User: An aspartate sits right beside a patch of greasy side chains on the helices of this target, an Hpt domain-containing protein from Planctomycetota. How does the nanobody meet that surface?

Target sequence: MIRLKNMDSVQPIYSQLACDPEIADIVDMFVSEIPGRVEKMLRQLNEKNWDELQRTAHQLKGSAGSYGFEPLSPSAHRVEQAIRNGEPEETIRQCVVELIDLCGQVRCGRPE

Starting nanobody: EVQLVESGGGLVQAGGSLRLSCVASGITIPDQFVAWYRQPPGNERDWVATIYFGGIFYADSVKGRFTVSRDNAKNTLYLQMNSLEPEDTATYYCWDVTPDIWGQGTLVTVSS

The predicted pose of the binder on its target:
């Protein structure tokens, strides 16, 4: 029951900057790179490379904001904070899972 | 209590196909963040694919050849592997990121 809270709904996340032709190609590249970033975070989590994971989350927070995917930034920030504050590994794992779930909602293009 | 069991591994010729299963008990697959990993002989575990709430991320090396699916009625996650290459030889594991549970693995050998 408690574990089901994170399954309320799946909504696509589009770039707030999708209408800008100068940004569209960069937005597409950001989206195409997401599976690689997911792989990196999971590897860092599994290896308990907290410093690398914090750095990856920081970079994702910045690039997501820059390319108009603001909903990812608070989640990436929570990963950074959990590591920085020395929170339990289970908490860090949950924060990473939540960030990856948001990464999976990211879409190229514009809402229909 | 909480357990993941992989099966379906075996010997297959290059170009062939194989379907792996990950059966869960003590947890419900749709409620969990589960990933497929593989460990080539003598090497570290490599990420293969991650099932998230709204979809699946694939590693570049398997994208287009491997497909993850699930059967919620059977509490089972599947990995369909097509166009297998000798480099796909590994023990394949499923990993539930939270609570950090791994299966025992199933061996896949791809002969040339």
């Amino acid at each position: 029951m408690i574990r089901l809270k994170n399954m309320d709904s799946v909504q696509p996340i589009y770039s707030q900057l999708a209408c800008d032709p100068e940004i569209a190609d960069i937005v597409d590249m950001f989206v195409s790179e997401i599976p690689g970033r997911v792989e990196k975070m999971l590897r860092q989590l599994n290896e308990k490379n907290w410093d690398e994971l914090q750095r990856t989350a920081h970079q994702l927070k910045g690039s997501a904001g820059s390319y108009g995917f603001e909903p990812l930034s608070p989640s990436a920030h929570r990963v950074e904070q959990a590591i920085r504050n020395g929170e339990p590994e289970e908490t860090i794992r949950q924060c990473v899972v939540e960030l990856i779930d948001l990464c999976g909602q990211v879409r190229c293009g514009r809402p229909e | 209590e909480v357990q993941l069991v992989e099966s379906g591994g075996g010997l297959v010729q290059a170009g062939g196909s194989l379907r792996l299963s990950c059966v869960a008990s003590g947890i419900t697959i749709p409620d969990q963040f589960v990933a497929w990993y593989r460990q080539p002989p003598g090497n570290e575990r490599d990420w293969v694919a991650t099932i998230y709430f709204g979809g699946i991320f694939y590693a570049d090396s398997v994208k287009g050849r491997f497909t993850v699916s699930r059967d919620n009625a059977k509490n089972t996650l599947y990995l369909q592997m097509n166009s297998l290459e000798p480099e796909d030889t590994a023990t394949y594991y499923c990993w539930d990121v939270t609570p950090d549970i791994w299966g025992q693995g199933t061996l896949v050998t791809v002969s040339s």

Reply: All structures and binding outcomes here are computed predictions, not assay measurements. Numbering runs sequentially along each chain. The aspartate is the target's D101, met by F53 in the binder's CDR2. In CDR1, F33 rests on target L42, V97 and I100, while CDR3 reaches target N46 and R93.

User: What is the net effect of the binder mutation F57I?

Reply: Essentially none is predicted. In CDR2, F57 spans target I34, P35, V38, I100, C103 and G104, while isoleucine keeps only P35 and V38. The ring's extra reach seems dispensable. The starting design stays.

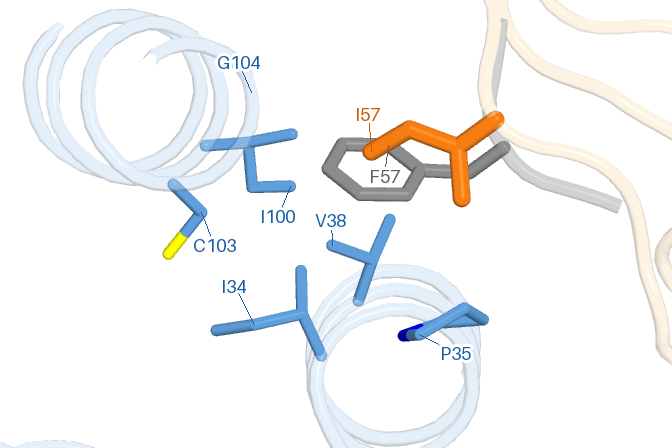
F57I near target P35, V38 and G104, with the old side chain gray, the new one orange and target residues blue. Here and below, any dashes link polar atoms that lie close in one sampled model; some don't hold up in repeat predictions, and the text doesn't count them.

User: Does F33L+F53H make the binder less effective?

Reply: No, far more effective in the predictions, and it becomes the best design so far. L33 keeps target V97 and I100 but releases L42. H53 gives up target M7 and V10 and hydrogen-bonds to D101 with its side chain instead of its backbone. Binder Y52 moves from target G104 to V97. A polar ring may suit the aspartate, but neither mutation can be credited alone.

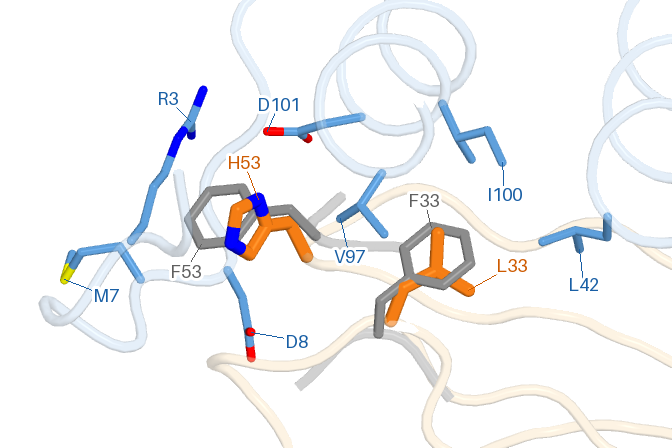
F33L+F53H with target L42, V97, I100 and D101.

User: Would D100N hurt?

Reply: It should help, according to the model, and it is carried forward. In CDR3, D100 forms a salt bridge with target R93 but also lies near the negative E89. Neutral asparagine still rests on R93, and binder T98 gains a hydrogen bond to target Q94. Relief from repulsion plausibly outweighs the lost bridge.

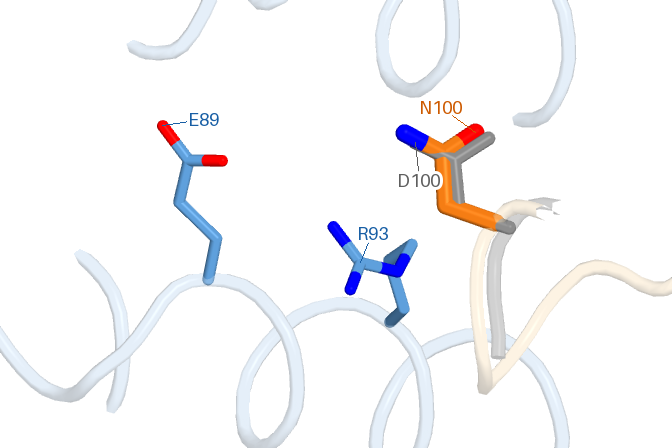
D100N with target E89 and R93.

User: Is binding impaired by L33R+F57I?

Reply: Yes, the predicted impairment is severe. R33 bridges to target D101 but leaves I100, I57 covers less than the ring, and the pose shifts, pulling binder T98 off target Q94. Since F57I alone was neutral earlier, the likelier cause is a charge placed against the greasy patch.

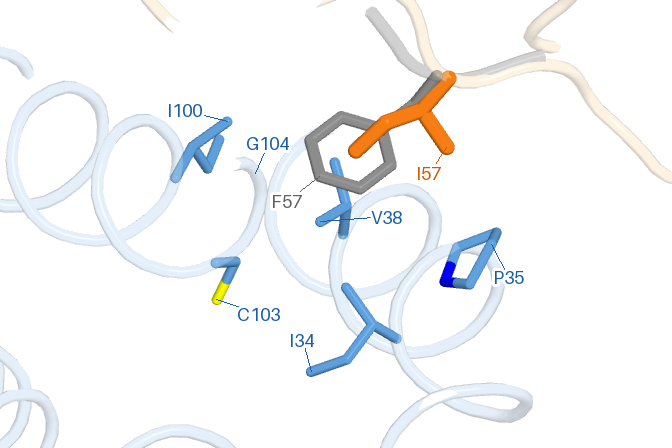
The F57I mutation with target I34, P35, V38 and G104.

User: Does Y52K+G55N+F57I weaken binding?

Reply: No, it strengthens predicted binding, giving a new best design so far. K52 keeps the tyrosine's contacts with target V97 and D101 and adds a salt bridge to D101. Where G55 only grazed target G104, N55 lies against it and hydrogen-bonds to D101's side chain and backbone. I57 touches target P35 and G104, and framework W47 settles onto P35, V38 and L42. Complementing the aspartate is a likely reason, though the mutations aren't separated.

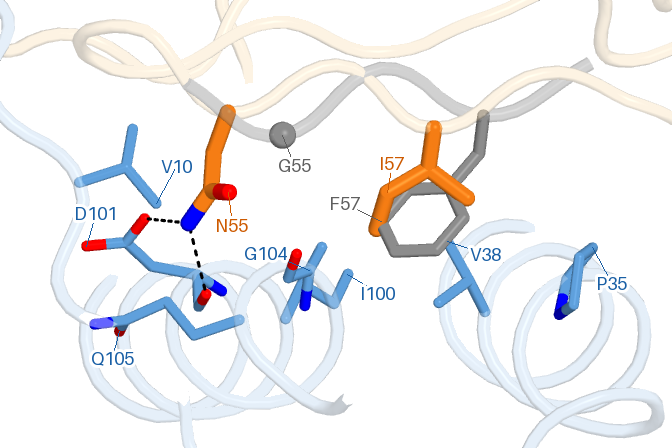
G55N and F57I with target P35, D101 and G104.

User: Suppose G54L+N55H+N100H were present. Would this be a poorer binder?

Reply: Yes, a much poorer one is predicted, with no reliable placement on the target. Previously G54 skimmed target D8 and V10, N55 bonded to D101, and N100 touched R93. Larger side chains could crowd CDR2 or break those bonds, but the cause is unresolved.

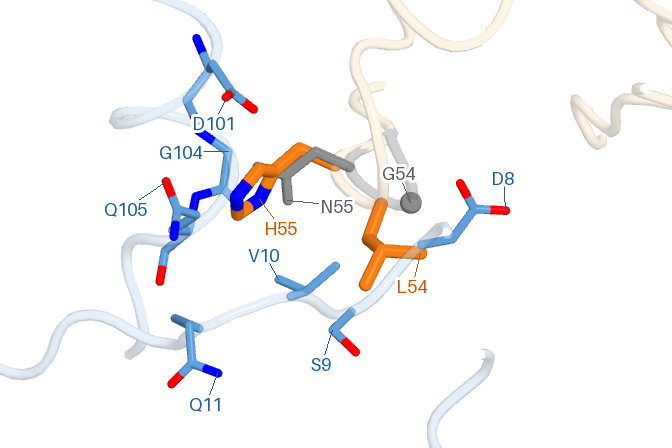
G54L and N55H laid onto the earlier pose, near target D8, V10 and D101.

User: What does I29L+H53N do overall?

Reply: Predicted binding hardly moves, so neither is kept. Position 29 in CDR1 makes no steady target contact either way. H53 by now only brushes target D8 and D101, and asparagine brushes D101. A salt bridge from framework R70 to target D8 disappears without evident cost.

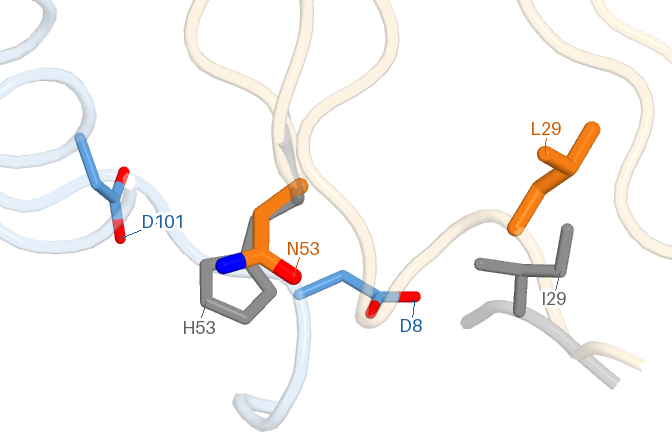
I29L+H53N with target D8 and D101.

User: Does L33F+T50I+Y58G leave the binder less effective?

Reply: Yes, far less, the model predicts. F33 adds target D101 to its contacts, I50 presses on L42, which threonine only grazed, and position 58 stays marginal to P35. The pose shifts, and binder K52 loses its salt bridge to D101. Added bulk may displace the lysine.

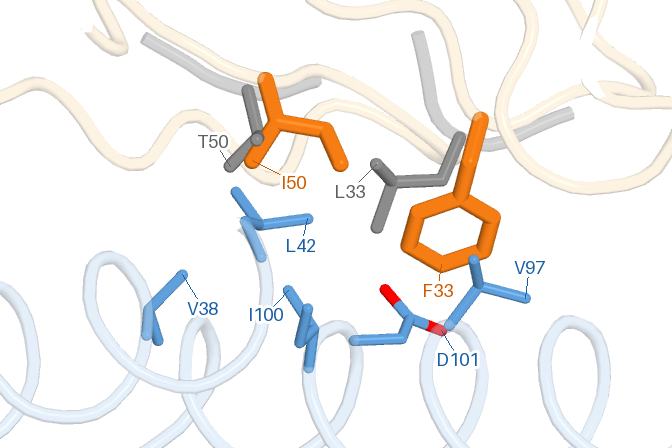
L33F and T50I with target L42, V97, I100 and D101.

User: Would H53Y+N55D hurt how it sticks?

Reply: Yes, it's predicted to hurt badly, and no dependable pose emerges. H53 had little contact to lose, but N55 donated hydrogen bonds to target D101. Aspartate's side chain cannot normally donate them and would probably repel D101, although the tyrosine may contribute too.

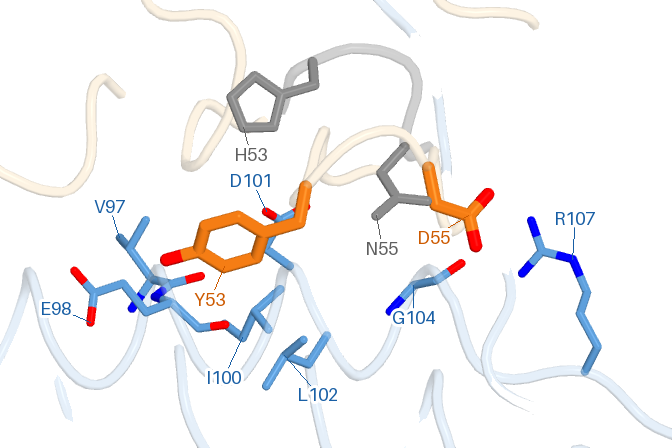
H53Y+N55D laid onto the earlier pose, near target D101 and G104.

User: Is binding impaired with H53N+T98R+N100W?

Reply: Yes, heavily in the model, which cannot settle on a complex. H53N was tolerated before, so suspicion falls on CDR3. There T98 fits against target E90 and hydrogen-bonds to Q94 and, through its backbone, R93, while N100 touches R93. Both replacements are much bulkier, and arginine could repel R93.

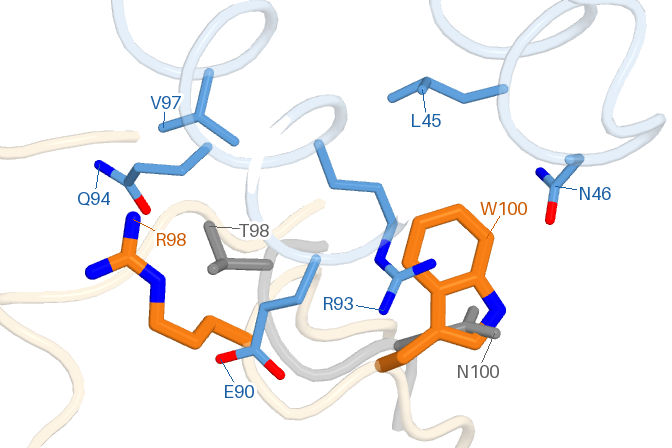
T98R and N100W laid onto the earlier pose, near target E90, R93 and Q94.

User: Does L33I+N55T+Y58M weaken it?

Reply: Yes, predicted binding falls sharply, leaving no trustworthy pose. Y58 scarcely touched target P35, but L33 sat on V97 and I100, and N55 bonded to D101. Both of those become branched next to the backbone, which might spoil their fit or reach.

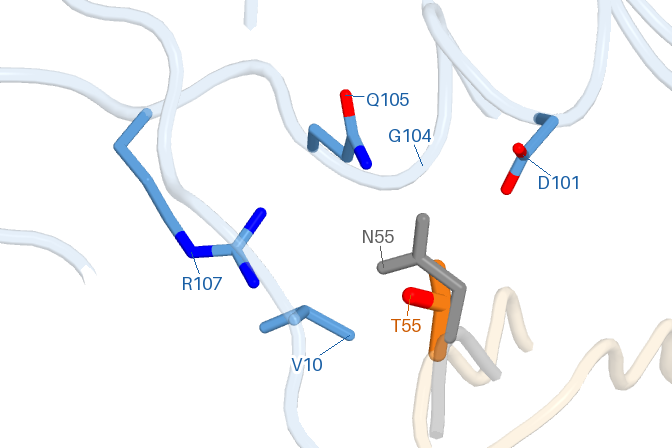
N55T with target V10, D101 and G104.

User: Suppose it carried W95Y+N100R. Would it bind more poorly?

Reply: Yes, far more poorly by prediction, and its placement is uncertain. In CDR3, W95 lay on target L42 and N46, and N100 on R93. Tyrosine offers less surface, and arginine would put a positive charge beside R93. This step cannot separate the two.

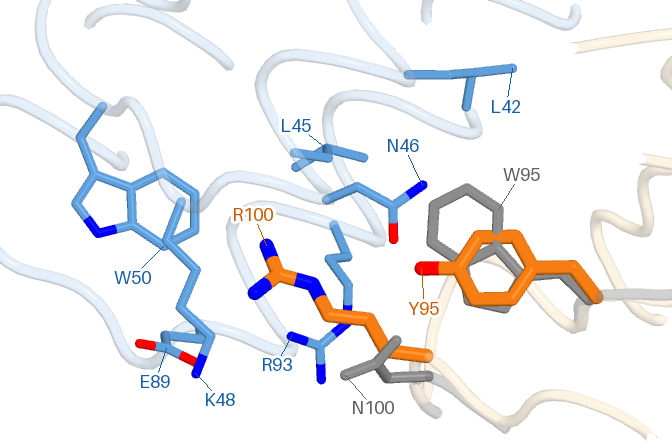
W95Y+N100R laid onto the earlier pose, near target L42, N46 and R93.

User: What is the net effect of V97Y in the binder?

Reply: A large predicted loss, with no convincing pose. This CDR3 valine nestles against target L42 and the target's own V97, and its backbone bonds to R93. As the only mutation, tyrosine is responsible, probably because it is too big for the space.

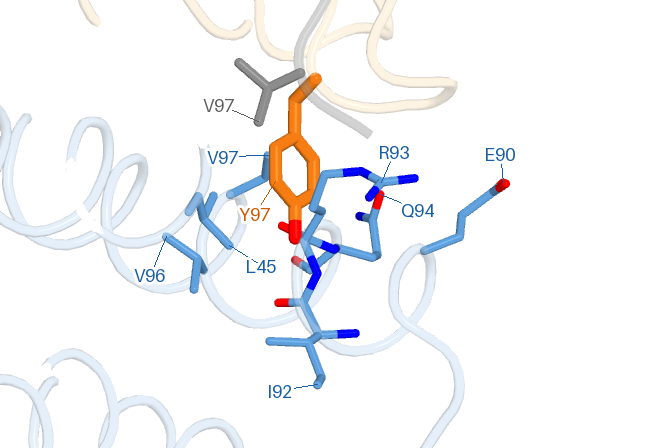
Binder V97Y laid onto the earlier pose, near target R93, Q94 and V97.

User: Does L33K make it less effective?

Reply: Yes, much less in the prediction, which finds no firm pose. Leucine covered target V97 and I100, nonpolar side chains that cannot compensate a charge. Together with L33R, this suggests that positive charge is unwelcome here.

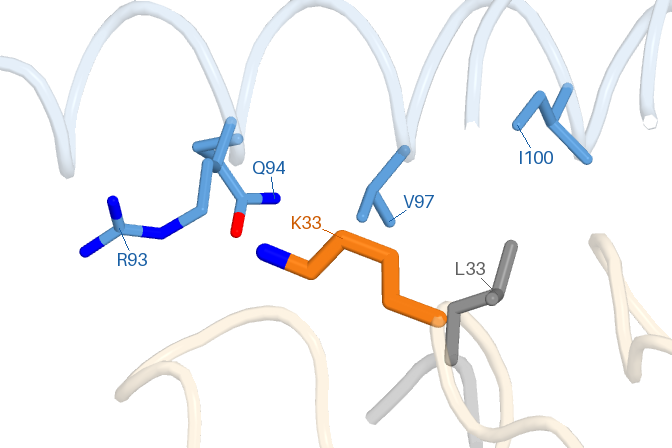
L33K laid onto the earlier pose, near target V97 and I100.

User: Would G54A+I57Y+T98L hurt?

Reply: Yes, it's expected to hurt a great deal. A54 makes no steady contact. Y57 adds target I34 and V38, plus hydrogen bonds to the backbone of C103 and G104. However, L98 loses threonine's hydrogen bond to target Q94, and binder W47 comes off V38 and L42. Those losses may outweigh the new contacts.

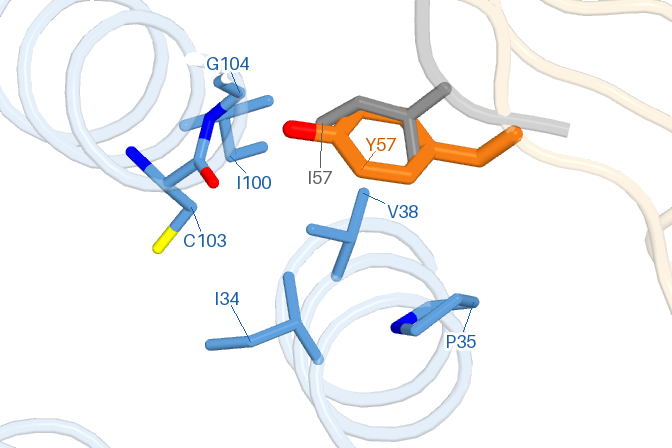
I57Y with target I34, V38, C103 and G104.

User: Is binding impaired by N55K+T98N?

Reply: Yes, it is predicted to be worse. K55 trades asparagine's hydrogen bonds to target D101 for a salt bridge and reaches V10 and Q105. N98 still bonds to target Q94, but swaps the backbone bond with R93 for one to E90's backbone. The original bonds may fit better, though the contacts don't show which mutation costs more.

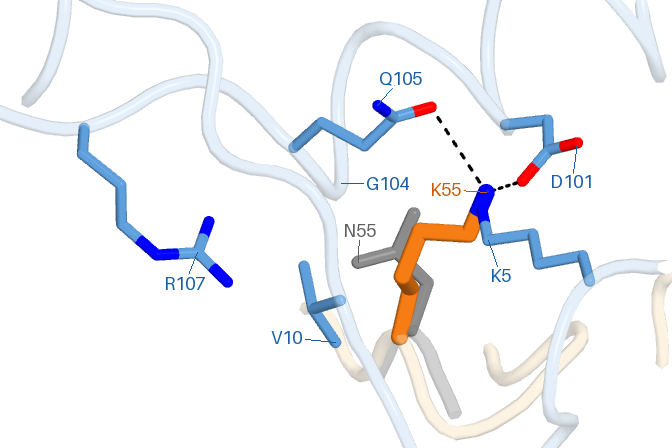
N55K with target V10, D101 and Q105.

User: Does W95Y+P99H weaken binding?

Reply: No, modelled binding looks unaffected, and the best design so far stays. Y95 leaves target L42 but hydrogen-bonds to N46 and R93, perhaps an even trade. P99 only skirted target E90 and R93, and histidine makes no steady contact. This points to N100R as the likelier problem in W95Y+N100R.

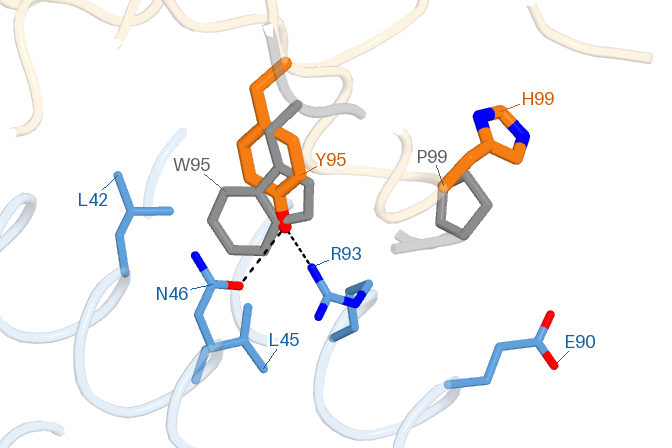
W95Y+P99H with target L42, N46, E90 and R93.

User: Suppose P99S were present alone. Would the binder be poorer?

Reply: No, it is predicted to be about as good, and proline stays. Serine has no lasting contact with the target. Binder T98 loses its contact with target E90 and its backbone bond to R93, so the loop seems to tolerate some loosening.

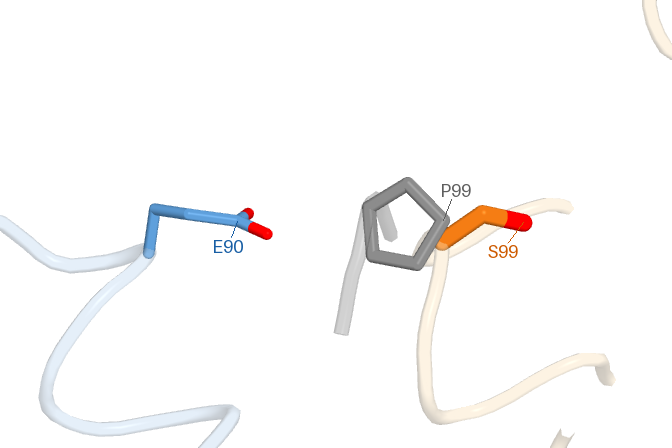
P99S with target E90.

User: What is the net effect of H53Y+Y58L+T98R?

Reply: A steep predicted loss, without a credible pose. H53 and Y58 were peripheral, whereas T98 bonded to target R93 and Q94. Arginine there is a plausible culprit, but H53Y also appeared in an earlier losing variant, and neither is tested alone.

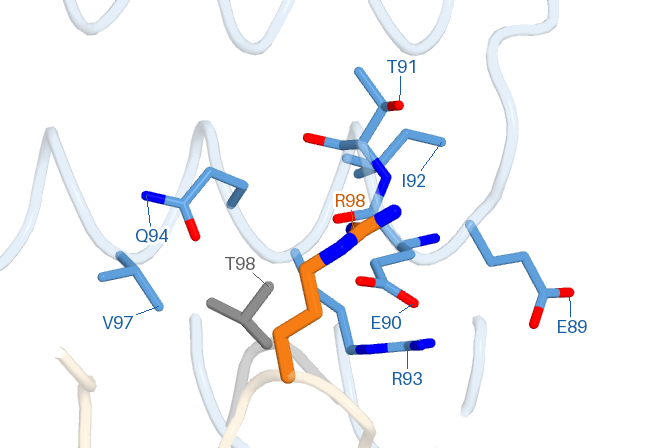
T98R laid onto the earlier pose, near target E90, R93 and Q94.

User: Which design comes out best, and what does this target want?

Reply: The best carries F33L+Y52K+F53H+G55N+F57I+D100N. Its interface is modelled with confidence, and it is predicted to bind far better than the start.

Final nanobody: EVQLVESGGGLVQAGGSLRLSCVASGITIPDQLVAWYRQPPGNERDWVATIKHGNIIYADSVKGRFTVSRDNAKNTLYLQMNSLEPEDTATYYCWDVTPNIWGQGTLVTVSS

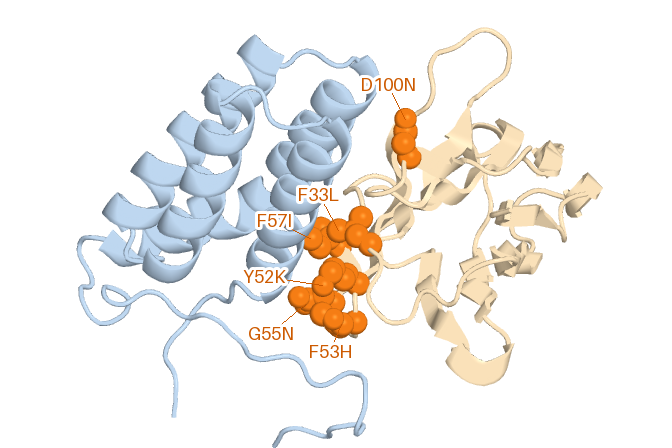
The whole final complex, with the target pale blue, the binder pale orange and side chains that differ from the start as orange spheres.

The predictions favor compact nonpolar side chains, binder L33 and V97, on the patch formed by target L42, V97 and I100, with binder W47 and I57 covering the surface around P35. At target D101 they favor a positive charge and a hydrogen-bond donor, supplied by binder K52 and N55. Near target R93 and Q94 they favor small, neutral polar residues, binder T98 and N100. Binder position 95 accepts tryptophan or tyrosine against target N46, and position 99 is permissive.

They argue against positive charge at binder position 33, a large ring at 97 and an acid at 100. Less certainly, since the mutations came in groups, they discourage replacing N55 or T98, or adding bulk at 100. An extra salt bridge or a wider footprint does not by itself improve predicted binding.